Design review of an antibody Fv against a DUF2442 domain-containing protein

The site on this DUF2442 domain-containing protein from Pseudomonadota posed a problem of mixed chemistry. Aliphatic and aromatic side chains lay beside acidic residues and loops rich in alanine and glycine. Covering nonpolar surface is generally favorable, but any carboxylate or backbone group that loses its water in the process needs a new partner.

Target sequence: MVAVKVLEGYRLWVRFDDGVEGEVDMGQLVHSPAAGVFAALVDQDIFAKAYVEHGAVTWPGELDLAPDAMHDEIKQNGIWVLR

Starting Fv: VH: QVQLQQSGSEMARPGASVKLPCKASGDDFTLYFIHWVKQRHGHGPEWIGNIYGKNGLINYAEKFKNKVTLTVDRSSRTVYMHLSRLTSEDSAVYYCTRAEGFRPMDYWGQGTSLTVSS VL: DILMTQTPLSLPVSLGDQASISCRSSQNLQGYFVGSHHEWYLQRPGQSPKLLIYKTSKRASGVPDRFSGSGSGTDFTLKISRVEAEDLGIYYCFQRLFSPFTFGGGTKLEIK

The predicted pose of the binder on its target:
Amino acid sequence: MVAVKVLEGYRLWVRFDDGVEGEVDMGQLVHSPAAGVFAALVDQDIFAKAYVEHGAVTWPGELDLAPDAMHDEIKQNGIWVLR
Amino acid sequence: QVQLQQSGSEMARPGASVKLPCKASGDDFTLYFIHWVKQRHGHGPEWIGNIYGKNGLINYAEKFKNKVTLTVDRSSRTVYMHLSRLTSEDSAVYYCTRAEGFRPMDYWGQGTSLTVSS
Amino acid sequence: DILMTQTPLSLPVSLGDQASISCRSSQNLQGYFVGSHHEWYLQRPGQSPKLLIYKTSKRASGVPDRFSGSGSGTDFTLKISRVEAEDLGIYYCFQRLFSPFTFGGGTKLEIK
């Protein structure tokens, strides 16, 4: 993964080095009773700090998203909706 | 250095309510979730829920949703756990612990021992 | 709720022994992460729980390197390469991925 941009509504745009690109929609996950570790991302100031580290979407504090799963979902569907 | 100060012991009668404080000192309180953990004598810990210091966002385990209310007083940097309709099953040690954002619960209070008896 | 099952319930050792404690979750803890938000805590007698391992294998600050964590999915292991007296107590595994967060039932590490 080479780029991430934060969009409104708890969404990200991402691009991989093979040219695959698309969106990650976290809105359902962060508001879920089962959000678990992701619950802190409901704070927009924290969510906006997403960046790329070691090829993965990462937030300060060592929270990341699996890049292989993200790539597969985006390649197939154009979007990864997290629940 | 973060410290979490809890009361040592509390006593209450069945049917009453109690309010357990957890006072944070040291670092910026707005960075933390304060988690609460119940441990009955001879049992493992149970996660109760947490509250975010910045904005008061609360998450409860479903089991505790109708027993516990979490509140925060940001000016005093104190989180309170309110327990209602007490029974003997509420007798336990209650820990508060903090986690910065997504980090683990790395600082624990000493615990408050609550005894509910006639 | 995710059930965390620890084995053994009691682990008698001599000082200097290796010790190995297992934790199995009722659901896969991989989630959306590269690794799992799986943790180990030690509760010494009369004390609060203390964080040992987080994100499956990362040692918390001040934890000796004789402690190591491993695992993935549903199976997790804590190893102590050489048990010291300060290591005695009850070990709890913990998942912090899906709410409600849940602890294992504990493994008591004690002298033979």

Every structure and outcome described here was computed, and none was measured. Binder residues are marked VH or VL, and unmarked residues belong to the target. Numbering runs sequentially along each chain and follows no antibody scheme. Each mutant was made from, and compared with, the best design so far, called the baseline.

1. For VH Y52→F, predicted binding held about steady. This CDR-H2 tyrosine had rested against target D43 and hydrogen-bonded to it. Phenylalanine, lacking the hydroxyl, lay against I46 instead, so a nonpolar contact may have offset the lost polar one. The starting design remained the baseline.

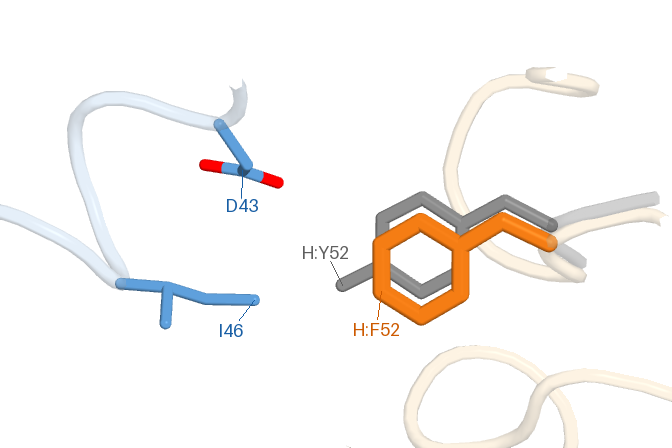
VH Y52→F is shown with target D43 and I46, with the old side chain gray, the new one orange and the target residues blue. These views use one predicted model apiece and draw its polar contacts as dashes; some don't hold up in repeat predictions, and the text doesn't count them.

2. The computed verdict on VL S99→G was essentially unchanged binding. The CDR-L3 serine had sat against target A34, whereas glycine only grazed A34 and G36. That small side-chain contact apparently contributed little, and the substitution was not kept.

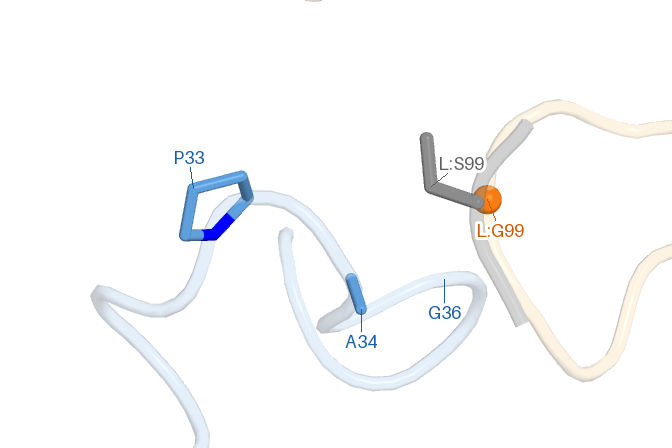
VL S99→G is shown with target P33, A34 and G36.

3. With VH G101→L, binding was predicted to be better. Glycine in CDR-H3 had scarcely reached target A40, while leucine pressed against both A40 and I46. Covering this nonpolar helical surface probably outweighed the accompanying losses: VH Y52 left D43 for I46, giving up its hydrogen bond, and VH F102 lost contact with W59. This mutant became the baseline.

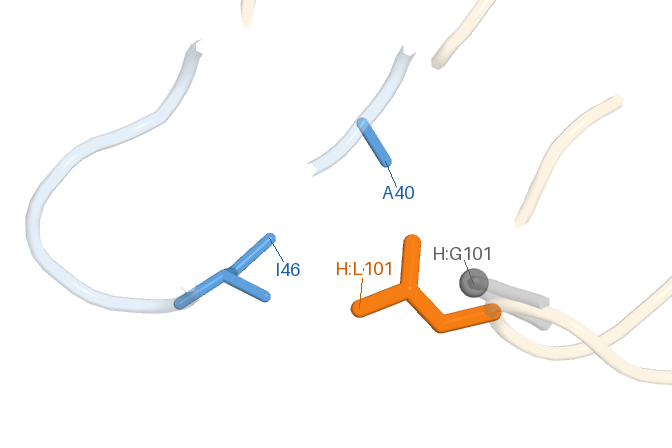
VH G101→L is shown with target A40 and I46.

4. What VL F33→Y and VL L97→F produced was weaker predicted binding. In CDR-L1, VL F33 had contacted target V37, F38 and L63. The new tyrosine met L29, F38 and W80 and formed a backbone hydrogen bond with A66, while its neighbor VL Y32 lost its hold on L29, F38 and A66. In CDR-L3, the new phenylalanine lacked leucine's backbone hydrogen bond to V37. Either the apparent slip of CDR-L1 or that missing bond could explain the decline, and neither substitution was kept.

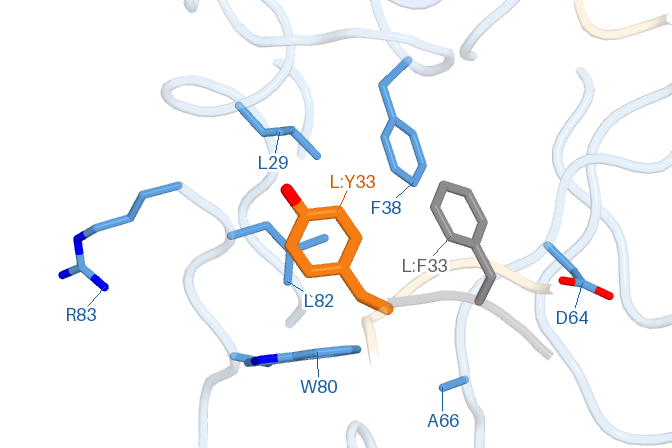
VL F33→Y is shown with target L29, F38, A66, W80 and nearby residues.

5. For VH K54→A with VH F102→L, predicted binding was lower. Alanine removed the CDR-H2 salt bridges to target D43 and D45. In CDR-H3, phenylalanine had touched V37, A40, L41, I46, G61 and L63, whereas leucine reached only A40, W59 and L63. New hydrogen bonds from VH N55 to D43 and VL Y54 to E62 evidently did not compensate. The costs of lost charge pairing and reduced packing could not be separated, and the baseline stood.

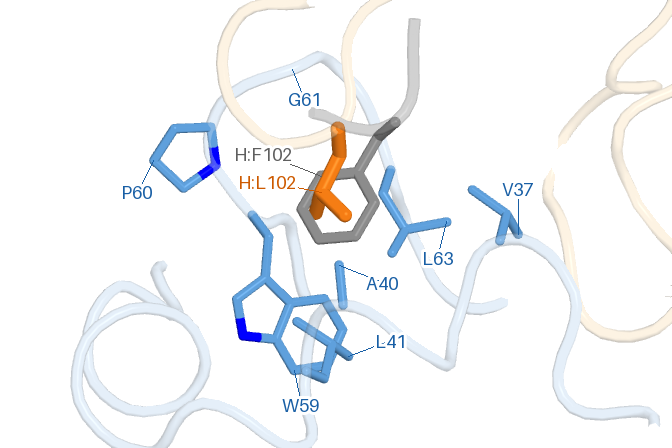
VH F102→L is shown among target residues including V37, A40, L41, W59 and L63.

6. The verdict on VH R103→I with VL Y32→D was greatly reduced predicted binding. VH R103 in CDR-H3 had formed a salt bridge with target E62. VL Y32 had lain against L29, F38, W80 and L82, with hydrogen bonds to the backbone of A66 and R83. The mutant could not be placed reliably on the target, so its contacts were unknown. A carboxylate facing that hydrophobic patch was a plausible cause, though not an isolated one. Both substitutions were dropped.

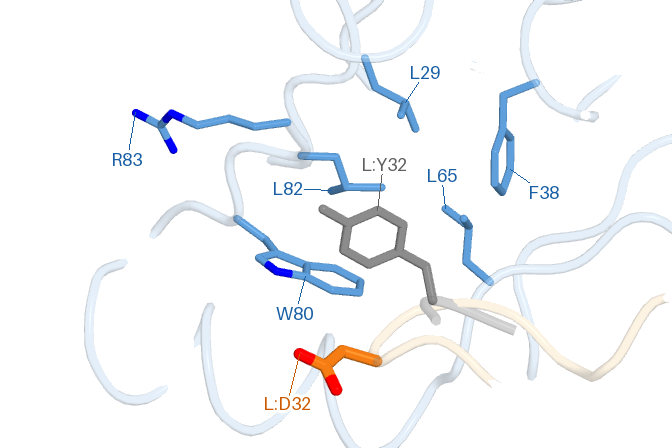
VL Y32→D is shown with target L29, F38, L65, W80, L82 and R83.

7. With VH F102→K and VL Y32→Q, binding was expected to be far poorer. The VH ring had occupied the pocket lined by target V37, L41, I46 and L63, and the VL ring had covered the patch around L29 and W80. No dependable bound arrangement emerged for the mutant. Charged and polar groups are costly to bury, which probably made these replacements a poor match for such surfaces. The baseline was retained.

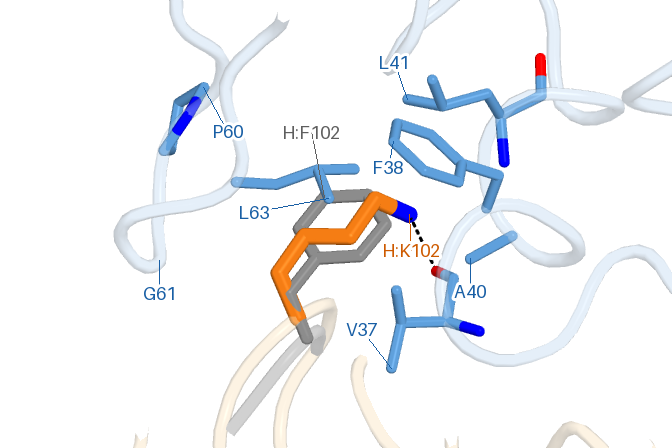
VH F102→K is shown among target residues including V37, F38, L41 and L63.

8. What VH F102→Y and VL S99→R produced was weaker modelled binding. Tyrosine hydrogen-bonded to the backbone of target P60 but lost phenylalanine's contacts with L41 and I46. Arginine bonded to the backbone of S32 and P33, where serine had made only glancing contact with the loop. Elsewhere, the VH R103 salt bridge to E62 and the VL L97 backbone bond to V37 disappeared. The added hydrogen bonds seemed not to repay these losses, and the pair was set aside.

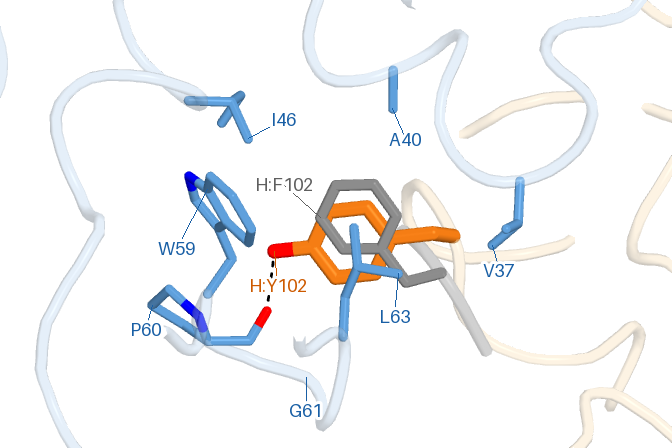
VH F102→Y is shown with target V37, A40, I46, P60 and nearby residues.

9. For VH F102→Y with VL Y54→V, computed binding was lower. The new tyrosine again exchanged target L41 and I46 for P60. Framework residue VL Y54 had brushed E62, while valine made no lasting contact, and E62 also lost its bonds to VH R103 and VL K55. The recurring decline suggested that a hydroxyl drew the ring away from the pocket's nonpolar wall, although VH F102→Y was never tested alone. The baseline did not change.

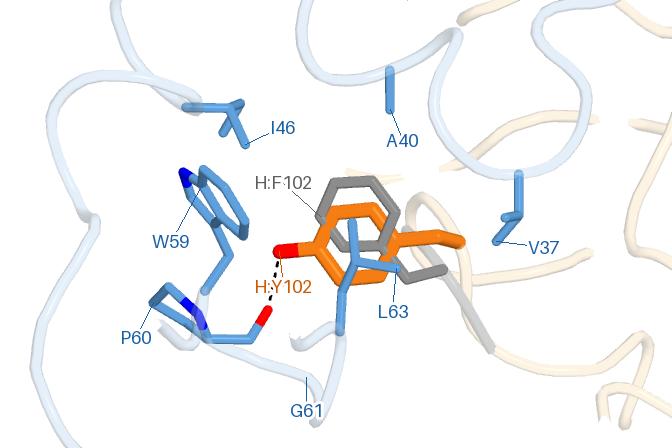
VH F102→Y is shown with target I46, W59, P60, G61, L63 and nearby residues.

10. The predicted verdict on VL R96→V was roughly unchanged binding. Arginine and valine at this CDR-L3 position both only skimmed target V37. VL K55 lost its salt bridge to D64, suggesting that this pairing was not essential. The arginine stayed.

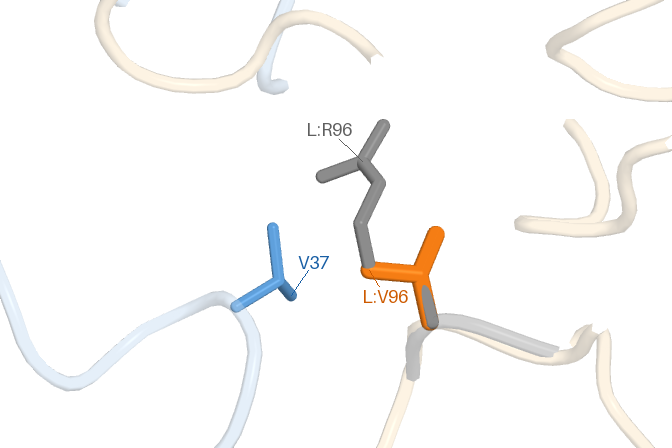
VL R96→V is shown with target V37.

11. With VH R103→M and VL L97→E, binding was predicted to be far better. Methionine kept arginine's contact with target G61 and E62 without the salt bridge, and the backbone hydrogen bond at VL position 97 moved from V37 to G36. VH F102 gained F38 and W59, and VL F33 traded V37 for L29, although VL Y32 lost F38 and VL V34 lost a hydrogen bond to D64. Since the glutamate formed no salt bridge with the target, better seating of the phenylalanines seemed a likelier explanation than charge pairing. Neither substitution could be credited alone, and both entered the baseline.

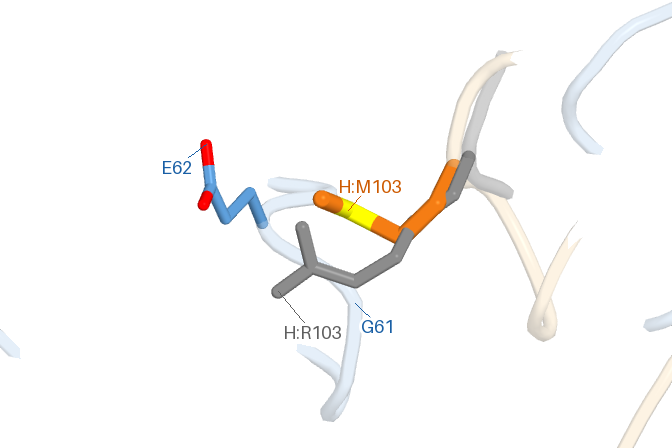
VH R103→M is shown with target G61 and E62.

12. What VH G53→L and VL F101→L produced was tighter predicted binding. Neither glycine nor leucine at the CDR-H2 position engaged the target consistently, and the CDR-L3 leucine touched G36 more lightly than phenylalanine had. These direct contacts did not explain the gain. The effect may have been indirect, since VH Y52 left I46 to recover its hydrogen bond with D43, and VL F33 reached M26. Both substitutions were carried forward.

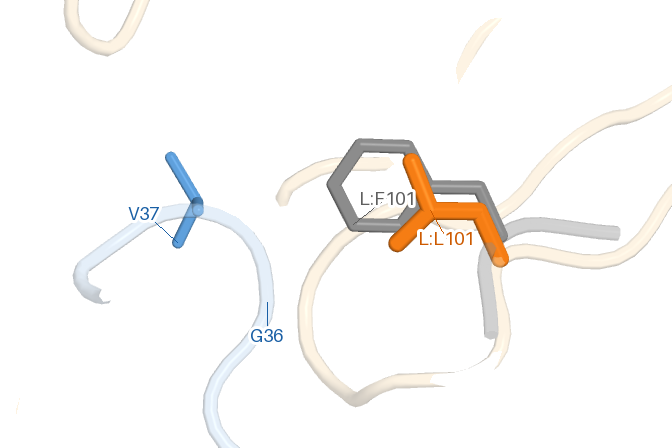
VL F101→L is shown with target G36 and V37.

13. For VH F33→H with VL Y54→G, modelled binding stayed about level. Histidine loosened the CDR-H1 contact with target A40, and glycine removed the hydrogen bond and packing that VL Y54 by then made with E62. VH Y52 lost D43, and VH F102 lost F38 as VL F98 gained it. The lost contacts appeared to be either minor or compensated, and the baseline was kept.

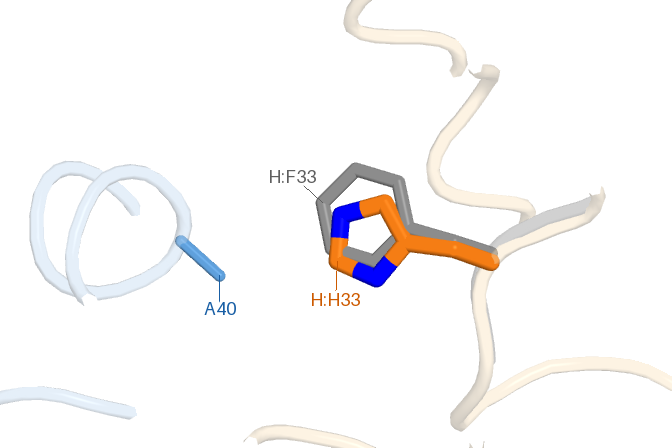
VH F33→H is shown with target A40.

14. The verdict on VH N55→I with VL Y32→H was little change in predicted binding. Isoleucine in CDR-H2 leaned on target D43, which asparagine had hardly reached. Histidine preserved tyrosine's contacts with L29, W80 and L82 and its hydrogen bonds to the backbone of A66 and R83. Set beside the aspartate and glutamine mutants, this suggested that a flat ring suited the patch, though each mutant carried a second substitution. The pair was not adopted.

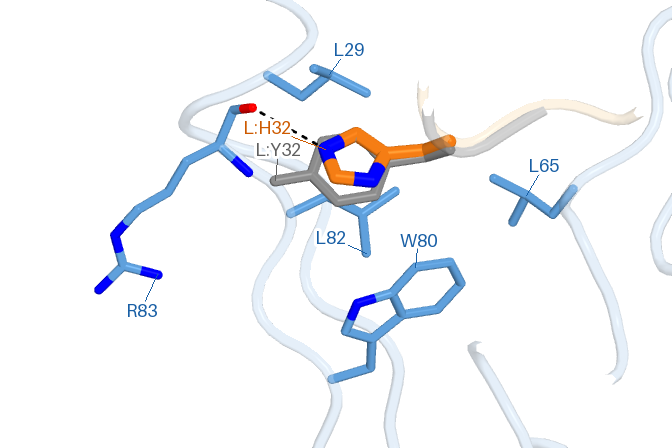
VL Y32→H is shown with target L29, L65, W80, L82 and R83.

15. With VH L57→P and VL F98→P, binding was expected to be far poorer. The CDR-H2 proline met target V42 more firmly than leucine had, and the CDR-L3 proline, like phenylalanine, only grazed A34 and G36, so local contacts explained little. Proline restricts the backbone and removes an amide hydrogen, which may have disturbed the loops. Consistent with that, VH F102 lost F38 and VL F33 slipped from M26 and L29 toward V37. Neither proline was kept.

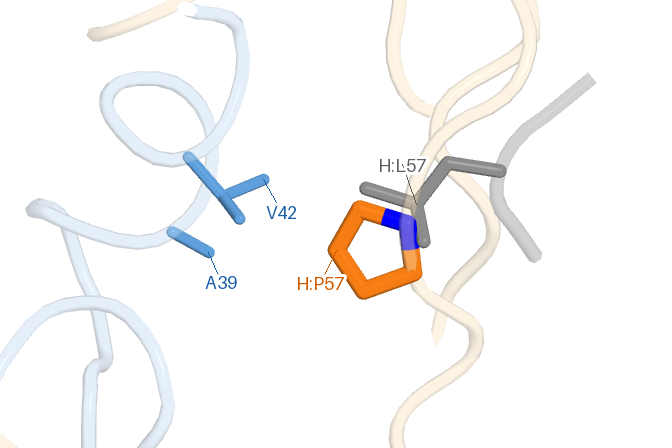
VH L57→P is shown with target A39 and V42.

16. What VH F102→N and VL E97→D produced was much weaker computed binding. Asparagine bonded to the backbone of target P60 and still touched G61 and L63, but gave up V37, F38, A40, L41, I46 and W59. Aspartate lacked glutamate's backbone hydrogen bond to G36, and VL F33 withdrew from M26, L29 and D64. The largely vacated pocket probably contributed, though the share due to each substitution was unknown. The baseline stood.

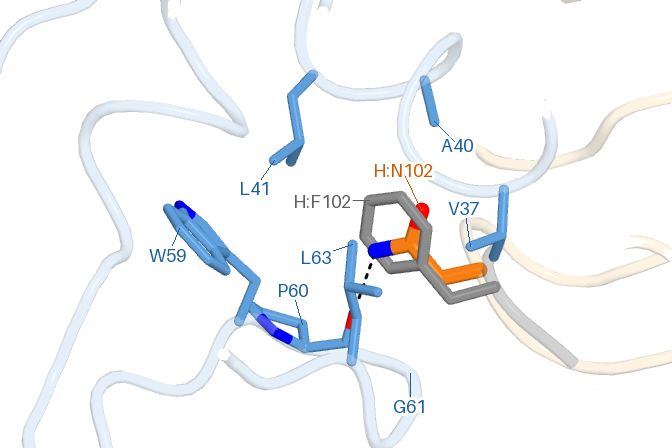
VH F102→N is shown with target V37, A40, L41, W59, P60, G61 and L63.

The best design overall was mutant 12, which carried VH G53→L, VH G101→L, VH R103→M, VL L97→E and VL F101→L. It was predicted to bind far better than the starting Fv, and its interface was modelled with confidence.

Final Fv: VH: QVQLQQSGSEMARPGASVKLPCKASGDDFTLYFIHWVKQRHGHGPEWIGNIYLKNGLINYAEKFKNKVTLTVDRSSRTVYMHLSRLTSEDSAVYYCTRAELFMPMDYWGQGTSLTVSS VL: DILMTQTPLSLPVSLGDQASISCRSSQNLQGYFVGSHHEWYLQRPGQSPKLLIYKTSKRASGVPDRFSGSGSGTDFTLKISRVEAEDLGIYYCFQREFSPLTFGGGTKLEIK

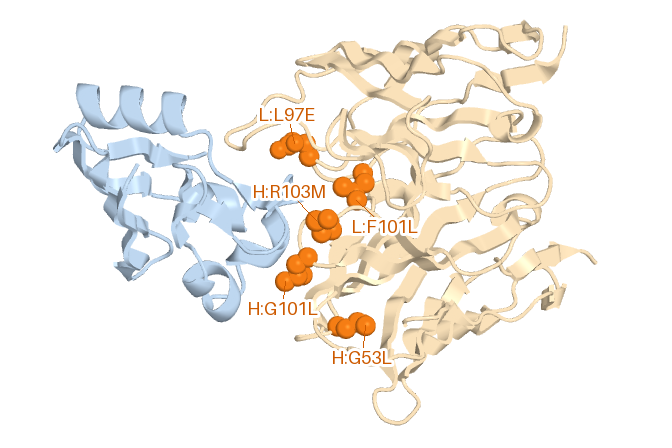
The whole final complex is shown with the target pale blue, the binder pale orange and the side chains that differ from the start as orange spheres.

The predictions favored an interface built on aromatic rings. Phenylalanine at VH 102 filled the pocket formed by target V37, F38, L41, I46, W59 and L63. Phenylalanine at VL 33 covered the surface around M26, L29 and F38, and tyrosine at VL 32 lay against L29, W80 and L82, where histidine appeared tolerable. Nonpolar side chains were favored on either side of VH F102: leucine at VH 101, the only gain traced to a single substitution, and methionine at VH 103, which arrived with glutamate at VL 97. Leucines at VH 53 and VL 101 helped as a pair, perhaps indirectly.

Around this core, the favored design paired VH K54 with target D43 and D45 and VL K58 with E62, while CDR-L3 made backbone hydrogen bonds to A34, G36 and V37. Some polar contacts could be lost without a predicted penalty, and extra hydrogen bonds did not rescue mutants with poorer packing. With the caution that all the unfavorable mutants carried paired substitutions, the predictions argued against smaller, charged or hydroxyl-bearing side chains at VH 102, nonaromatic polar residues at VL 32, tyrosine at VL 33, and prolines at VH 57 and VL 98.